Designing a small helical binder for ribosomal protein uS11

A tryptophan sits on a strand of our target, the small ribosomal subunit protein uS11, with a histidine and a phenylalanine on the helix that follows. What should a binder set against such a surface? Every structure and outcome here is a computed estimate, plausible but never measured.

The target's sequence: MPPAKKGPATSARKGQKTRRREKKNVPHGAAHIKSTFNNTIVTITDPQGNVIAWASSGHVGFKGSRKSTPFAAQLAAENAARKAQDHGVRKVDVFVKGPGSGRETAIRSLQAAGLEVGAISDVTPQPHNGVRPPKRRRV

The starting binder, 94 residues long with three helices: GKFEEVEKFIDFIAYAIDLLQFVGDKGLVSEEDFDELIEAFFEMVEDLKEALREINDGLSSEEFFEMIDDYTNDFIKFMMELVEEEEEKKKLNQ

Predicted starting complex, target first:
């Protein structure tokens, strides 16, 4: 194998733990759609928040395809949905965040790929005066 | 529930992709160095994905959020090193 090029100096966990997980049947998961002006990111998790699959419109654009278009958002959603279906996902509750235009396309594409869409919640942070408490542990 | 942790994971991905698109669109690094940035990005995402699975099983949410911050800073540092190297090459070629 050729030697790896210098990568970033990570200050976090070294010597990654490799944990093999058997494929799980996860019939009801969550789809997290984050939409920005330039990107739509689709992440599908199990109910515990473990990531099953993710894809982004930006990621599909790195190879010279269209960037942050509705078509790219569609491809991202279809990619994530297919991977999630390999793990048995049939239904997702959708959590949408951000003002971008790709969010509705992504939701429709999840449905078109065969996932049942349950609850849809917009979790976009509300605008505020710029004063925010420090991040705290939550349950 | 690991909703906040998943959101931070997704926020990291969104931020890094925006940076990669900017660097790529503006030609701020060579194609070879851009490939190195992409490889680093995917390695970091896989690390964070595995860390998400360990939350409440040996890793606290606070430790995960620190890991997100550390990886963000490390990615920015690595990217800036490559951009600065390319700027020095451009000066030599003018």
């Amino acid at each position: 194998m050729p030697p790896a090029k210098k990568g970033p100096a990570t200050s976090a966990r070294k010597g990654q733990k490799t944990r093999r997980r058997e494929k799980k049947n996860v019939p009801h998961g969550a789809a997290h759609i984050k939409s920005t002006f330039n990107n739509t990111i689709v992440t599908i998790t199990d109910p515990q928040g473990n990531v099953i699959a993710w894809a982004s419109s930006g990621h599909v654009g790195f190879k010279g395809s269209r960037k942050s278009t509705p078509f790219a958002a569609q491809l991202a959603a279809e990619n994530a949905a297919r991977k999630a279906q390999d793990h048995g996902v049939r239904k997702v509750d959708v959590f949408v965040k951000g003002p971008g235009s790709g969010r509705e396309t992504a939701i429709r594409s999840l449905q078109a790929a065969g996932l049942e869409v349950g609850a849809i919640s917009d979790v976009t942070p509300q605008p505020h005066n710029g004063v925010r408490p420090p991040k705290r542990r939550r349950v | 529930g690991k909703f906040e942790e998943v959101e931070k994971f997704i926020d990291f991905i969104a931020y890094a992709i925006d940076l990669l698109q900017f660097v790529g669109d503006k030609g701020l690094v060579s194609e070879e160095d851009f490939d190195e940035l992409i490889e680093a990005f995917f390695e970091m995402v896989e690390d964070l994905k595995e860390a998400l699975r360990e939350i409440n099983d040996g890793l606290s949410s606070e430790e995960f959020f620190e890991m997100i911050d550390d990886y963000t800073n490390d990615f920015i540092k690595f990217m800036m090193e490559l951009v600065e190297e390319e700027e020095e090459k451009k000066k030599l070629n003018q």

Each step changes the best binder so far, which we call the reference. Changes carry forward only when a variant becomes the new reference.

What does leucine in place of Gly1 do at the binder's tip? The variant is predicted to bind worse. Glycine only grazes the target's Gln48, whereas leucine packs against it and binder Lys2 gains a backbone hydrogen bond there. These added contacts leave the decline unexplained.

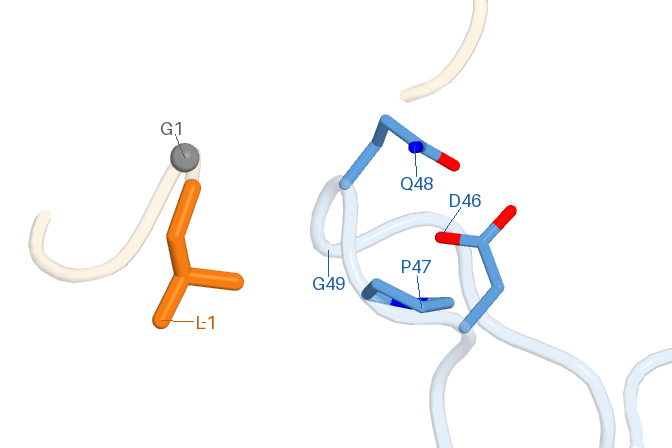
Leucine (orange) in place of Gly1 (gray), with target residues Asp46 to Gly49 in blue. Each close-up shows one of several predicted models, with close polar atoms joined by dashes; some don't hold up in repeat predictions, and the text doesn't count them.

What about glutamine in place of Glu4, tyrosine in place of Ile17, lysine in place of Glu50 and methionine in place of Leu52? The modelled interaction gets far weaker, with no reliable placement of the binder. Ile17, on the first helix, rests against the target's Phe62, where tyrosine may be too bulky, though any of the changes could contribute.

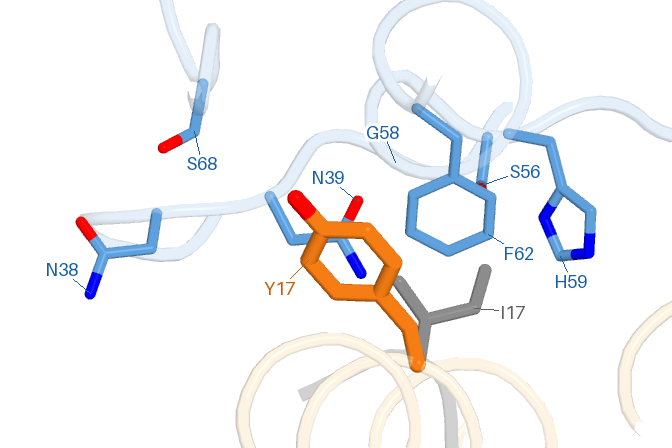
Tyrosine in place of Ile17, with target Asn39, His59 and Phe62.

How does the third helix take asparagine in place of Phe65 and lysine in place of Phe78? We get a poorer predicted binder. Phe78 lies along the target's Lys6, Gly7 and Pro8, a contact lysine gives up. Phe65 has no lasting target partner but may support the binder's fold.

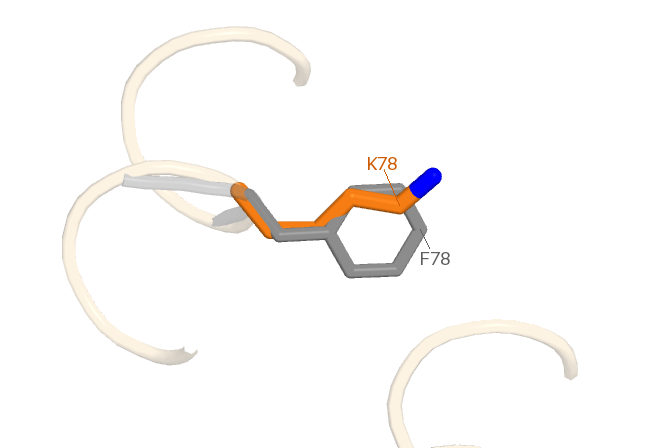
Lysine in place of Phe78, with the old binder laid onto the new pose.

What follows from valine in place of Phe3, leucine in place of Glu32, leucine in place of Phe41 and glutamine in place of Met67? This design is predicted to bind far worse, and its position is uncertain. In the reference, Phe3 meets the target's His32 and Phe95, and Phe41 meets its Trp54. Smaller side chains may cover those rings poorly.

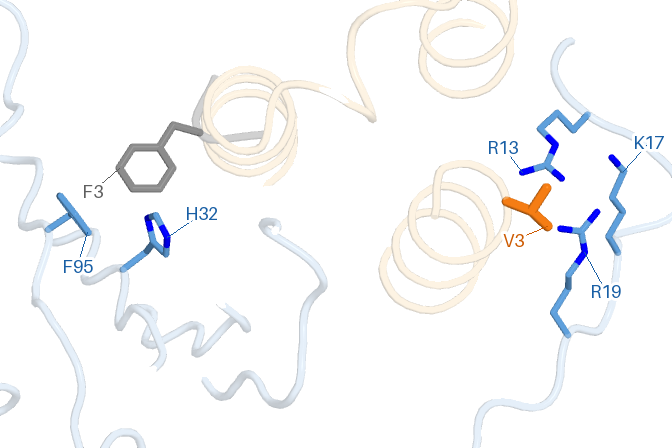
Valine in place of Phe3, overlaid on the earlier pose, with target His32 and Phe95.

And methionine in place of Gln21, with alanine in place of Asp33? The modelled interaction weakens. Gln21 hydrogen-bonds to Asn39 in a target loop, while methionine finds no stable partner. Position 33 has none either way, making that lost bond the likelier cause.

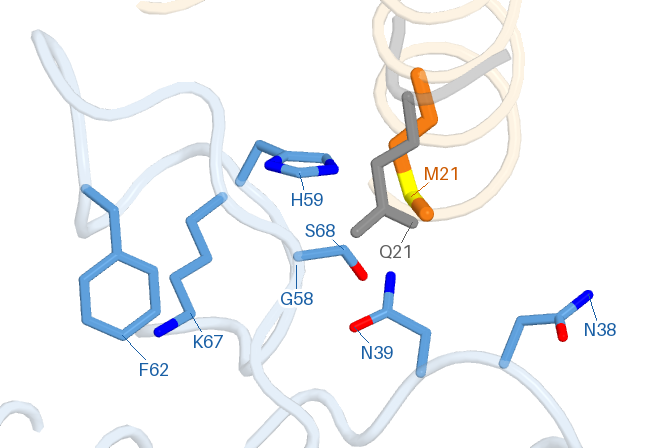
Methionine in place of Gln21, with target Asn38, Asn39 and Phe62.

How does asparagine in place of Gly1 fare? It gives a better predicted binder, our new reference. Like leucine, it packs against the target's Gln48 and brings the neighboring backbone hydrogen bond. Here, though, binder Phe3 also reaches the target's Ala30 and Pro47, so perhaps the small polar residue seats the helix's start differently.

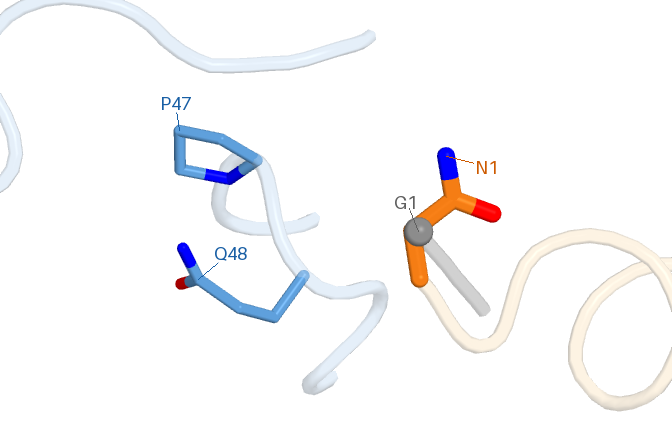
Asparagine in place of Gly1, with target Pro47 and Gln48.

What of tyrosine in place of Ile10 and arginine in place of Ile13? The variant is predicted to bind much worse and cannot be placed with confidence. Both isoleucines face the target's strands, Ile10 against His32, Lys34, Ile41 and Thr43, and Ile13 against Ile41 and Trp54. Such close packing probably leaves little room for bulk or charge.

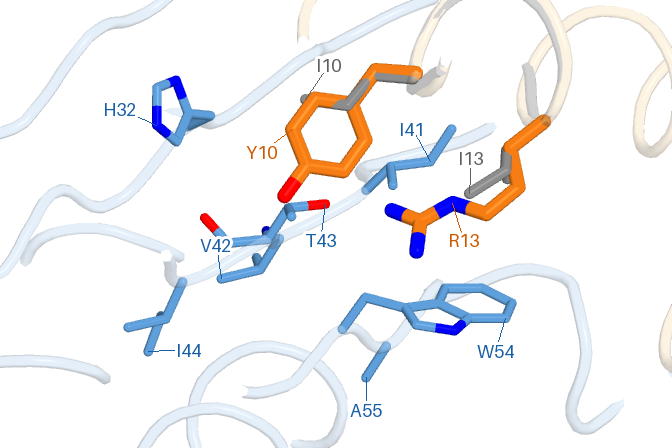
Tyrosine in place of Ile10 and arginine in place of Ile13, overlaid on the earlier pose, with target His32, Ile41 and Trp54.

Suppose we pair valine in place of Phe3 with leucine in place of Asp74? The modelled interaction becomes far weaker, with no dependable pose. Asp74 only brushes the target, whereas Phe3 nestles among target residues including His32, Pro47 and Phe95, so suspicion falls on the missing ring.

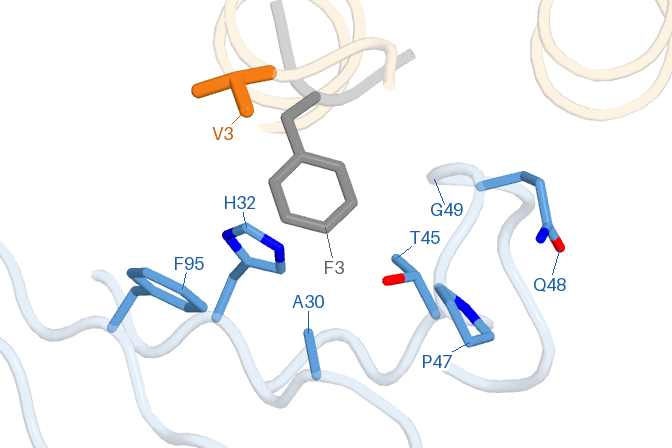
Valine in place of Phe3, with target His32, Pro47 and Phe95.

What happens with leucine in place of Ile17 and aspartate in place of Phe42? This design is predicted to bind better and becomes the reference. Leucine keeps the target's Phe62 and adds its Asn39 and His59. On the second helix, aspartate trades packing against the target's Trp54 and His59 for a hydrogen bond to His59 and a salt bridge with Lys63. Better shape, complementary charge or both may be responsible.

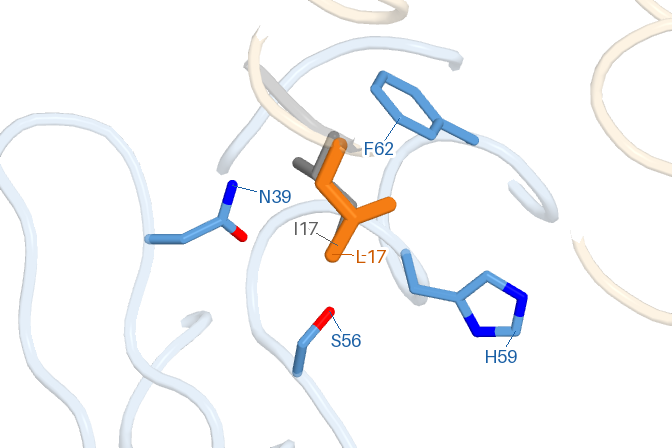
Leucine in place of Ile17, with target Asn39, His59 and Phe62.

How about arginine in place of Glu46 with lysine in place of Phe78? The result is a poorer predicted binder in a shifted pose. Neither residue at position 46 holds the target steadily. Lysine forfeits the ring's contact with the target's Gly7 and Pro8, suggesting that this stretch prefers a nonpolar partner.

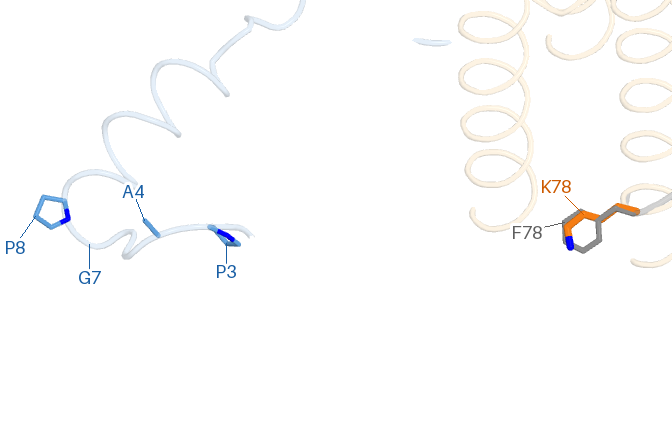
Lysine in place of Phe78, with target Gly7 and Pro8.

What does histidine in place of Phe41 do? The modelled interaction gets weaker. Phenylalanine lies against the target's Trp54 and His59, and histidine holds neither. A smaller, more polar ring seems ill suited to this aromatic patch.

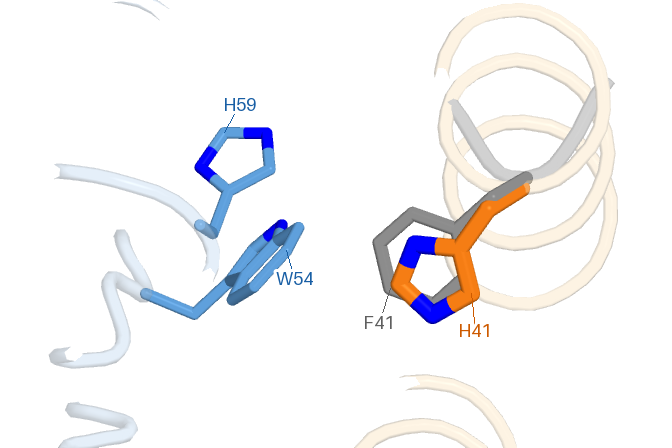
Histidine in place of Phe41, with target Trp54 and His59.

And alanine in place of Leu20, with isoleucine in place of Asp33? Predicted binding is about the same, although the pose moves, and the reference stands. Alanine still reaches the target's Phe62 and position 33 remains unengaged, which may explain the tolerance.

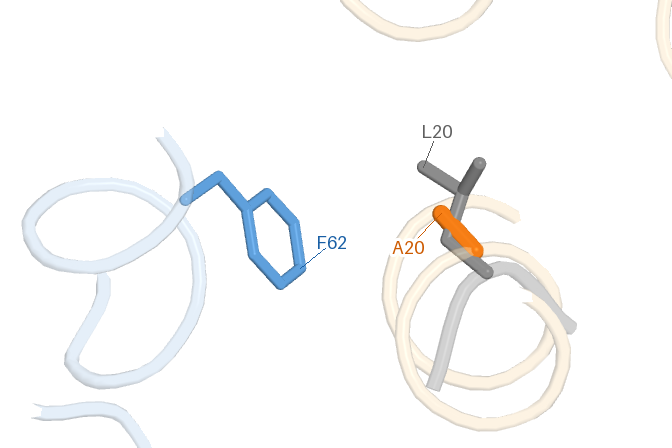
Alanine in place of Leu20, with target Phe62.

What comes of glutamine in place of Phe3, serine in place of Asp18, phenylalanine in place of Leu20 and arginine in place of Glu36? We get a far poorer predicted binder. Position 20 keeps the target's Phe62, but the pose shifts. Gone are Phe3's packing, Asp18's hydrogen bond to target Asn38 and Glu36's contact with target Lys5, losses whose effects we cannot separate.

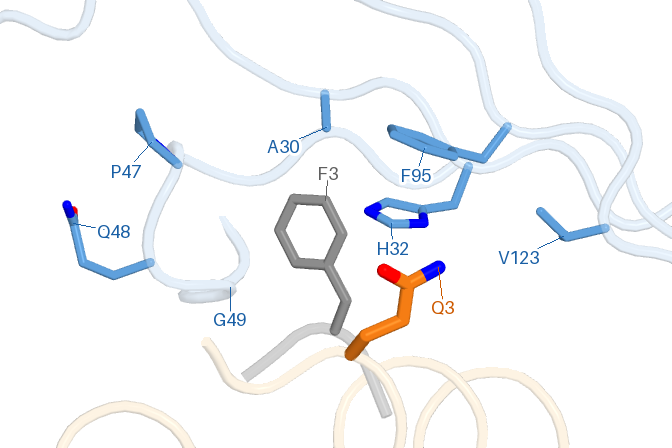
Glutamine in place of Phe3, with target His32, Pro47 and Phe95.

Suppose we try tyrosine in place of Lys2, alanine in place of Met44, phenylalanine in place of Glu50 and valine in place of Phe78? The variant is predicted to bind worse. The binder shifts, and position 2 leaves the target's Gln48 to Asn50 loop for its His32, Phe95 and Val123, perhaps displacing binder Phe3. Positions 44 and 78 both release the target's Pro8, while Phe50 picks up its Arg19.

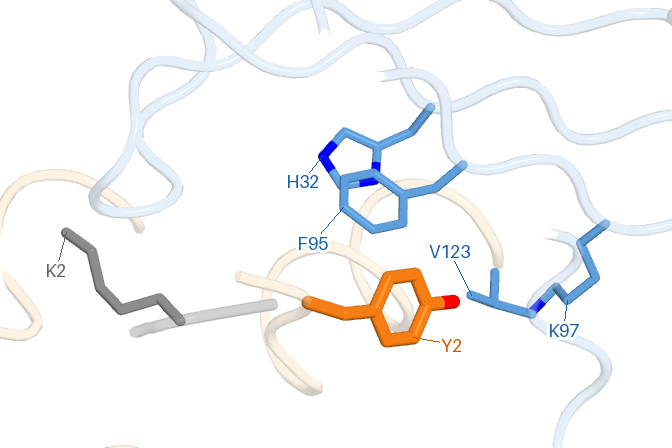
Tyrosine in place of Lys2, the old binder laid onto the new pose, with target His32, Phe95 and Val123.

What does phenylalanine in place of Ala40 do on the second helix? The modelled interaction is essentially unchanged. The ring extends alanine's contact with the target's Pro8 to Gly7 and Thr10. However, binder Met44 loses Pro8 and binder Glu54 loses its salt bridge with target Arg13, so gains and losses may cancel.

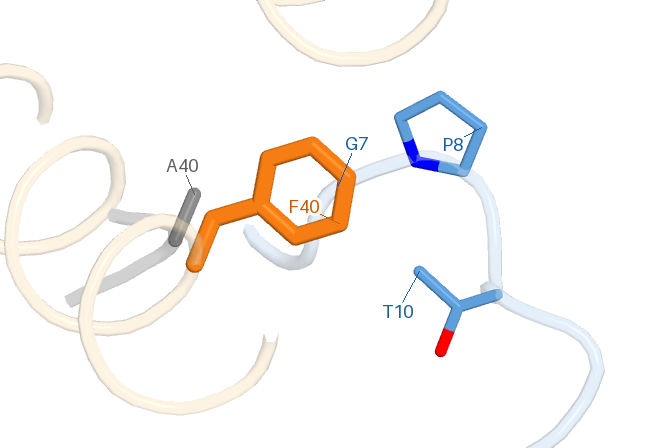
Phenylalanine in place of Ala40, with target Gly7, Pro8 and Thr10.

Farther along that helix, what about tyrosine in place of Lys49? It is predicted to bind far worse. Yet tyrosine keeps lysine's packing against the target's Val51 and adds a hydrogen bond to the backbone of its Ile52. The contacts do not account for this drop.

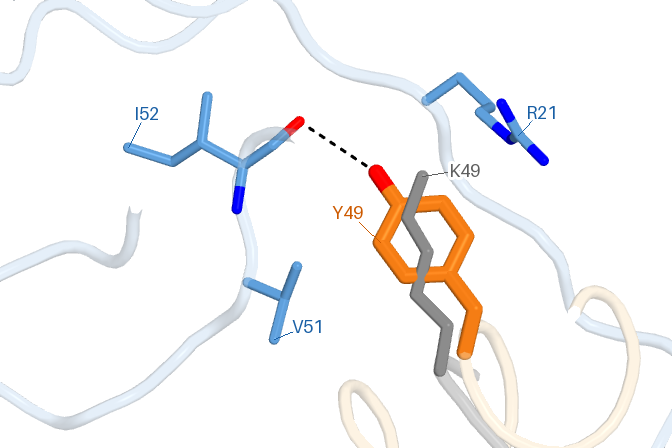
Tyrosine in place of Lys49, with target Arg21, Val51 and Ile52.

What if we combine glutamine in place of Glu7, methionine in place of Ile13, tyrosine in place of Gly24 and phenylalanine in place of Ala40? The modelled interaction gets stronger, and this becomes the reference. Glutamine swaps a salt bridge with the target's Lys97 for a hydrogen bond to its His32, while binder Asp11 takes over Lys97. Methionine keeps the target's Ile41 and Trp54, and Phe40 meets its Thr10. Where glycine scarcely reaches the target's Arg66, tyrosine packs against Phe62 and Arg66 and hydrogen-bonds to the arginine's backbone. Filling that space plausibly helps, but this step does not isolate it.

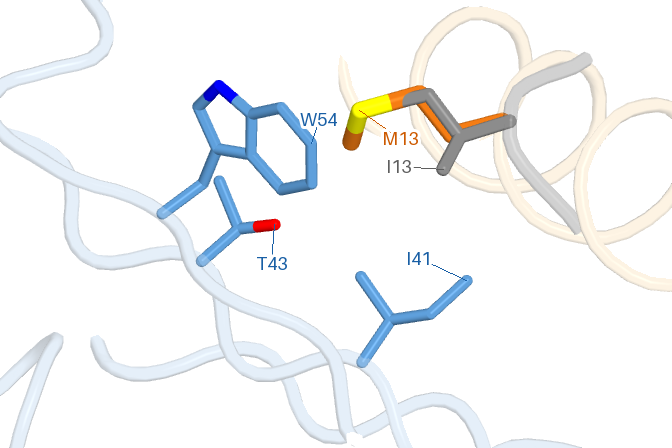
Methionine in place of Ile13, with target Ile41, Thr43 and Trp54.

How does methionine in place of Phe40 compare? It is predicted to bind about as well, so the reference stays. Methionine gives up the target's Thr10 and only skims its Pro8, suggesting that position 40 contributes little.

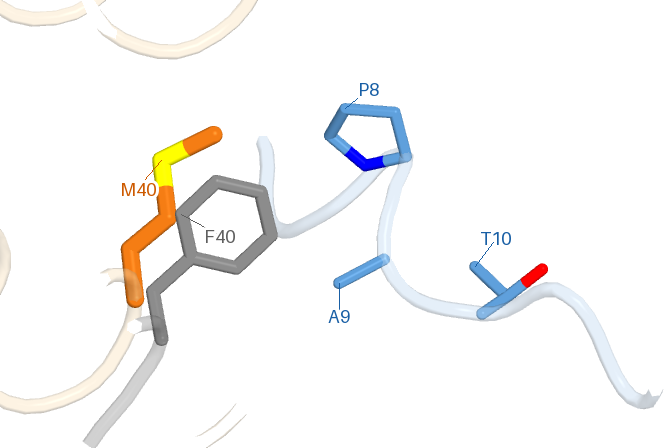
Methionine in place of Phe40, with target Pro8, Ala9 and Thr10.

The best design overall therefore carries Asn1, Gln7, Met13, Leu17, Tyr24, Phe40 and Asp42. It is predicted to bind far better than the start, with a confidently modelled interface.

Its sequence: NKFEEVQKFIDFMAYALDLLQFVYDKGLVSEEDFDELIEFFDEMVEDLKEALREINDGLSSEEFFEMIDDYTNDFIKFMMELVEEEEEKKKLNQ

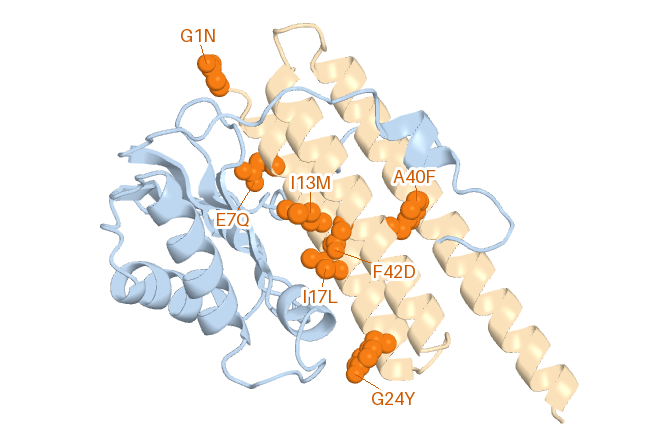
The final complex, target pale blue and binder pale orange, with side chains that differ from the start as orange spheres.

So what does this target want? The predictions favor phenylalanine at binder position 3, against the target's His32 and Phe95, and at 41, against its Trp54 and His59. They favor nonpolar, non-aromatic side chains at binder positions 10, 13 and 17. Around that core, they favor the binder's Asn1 and Lys49, Gln21 and Tyr24 near the target's Phe62, and acids at 11 and 42 facing target lysines. Binder position 40 appears tolerant, as may 20.

The predictions discourage removing the binder's phenylalanine at 3, 41 or 78, crowding its core with tyrosine or arginine, and placing leucine at 1 or tyrosine at 49. Only positions 1, 40, 41 and 49 are tested alone, so the other preferences are inferred from contacts and grouped changes. Added contacts do not by themselves make a better predicted binder.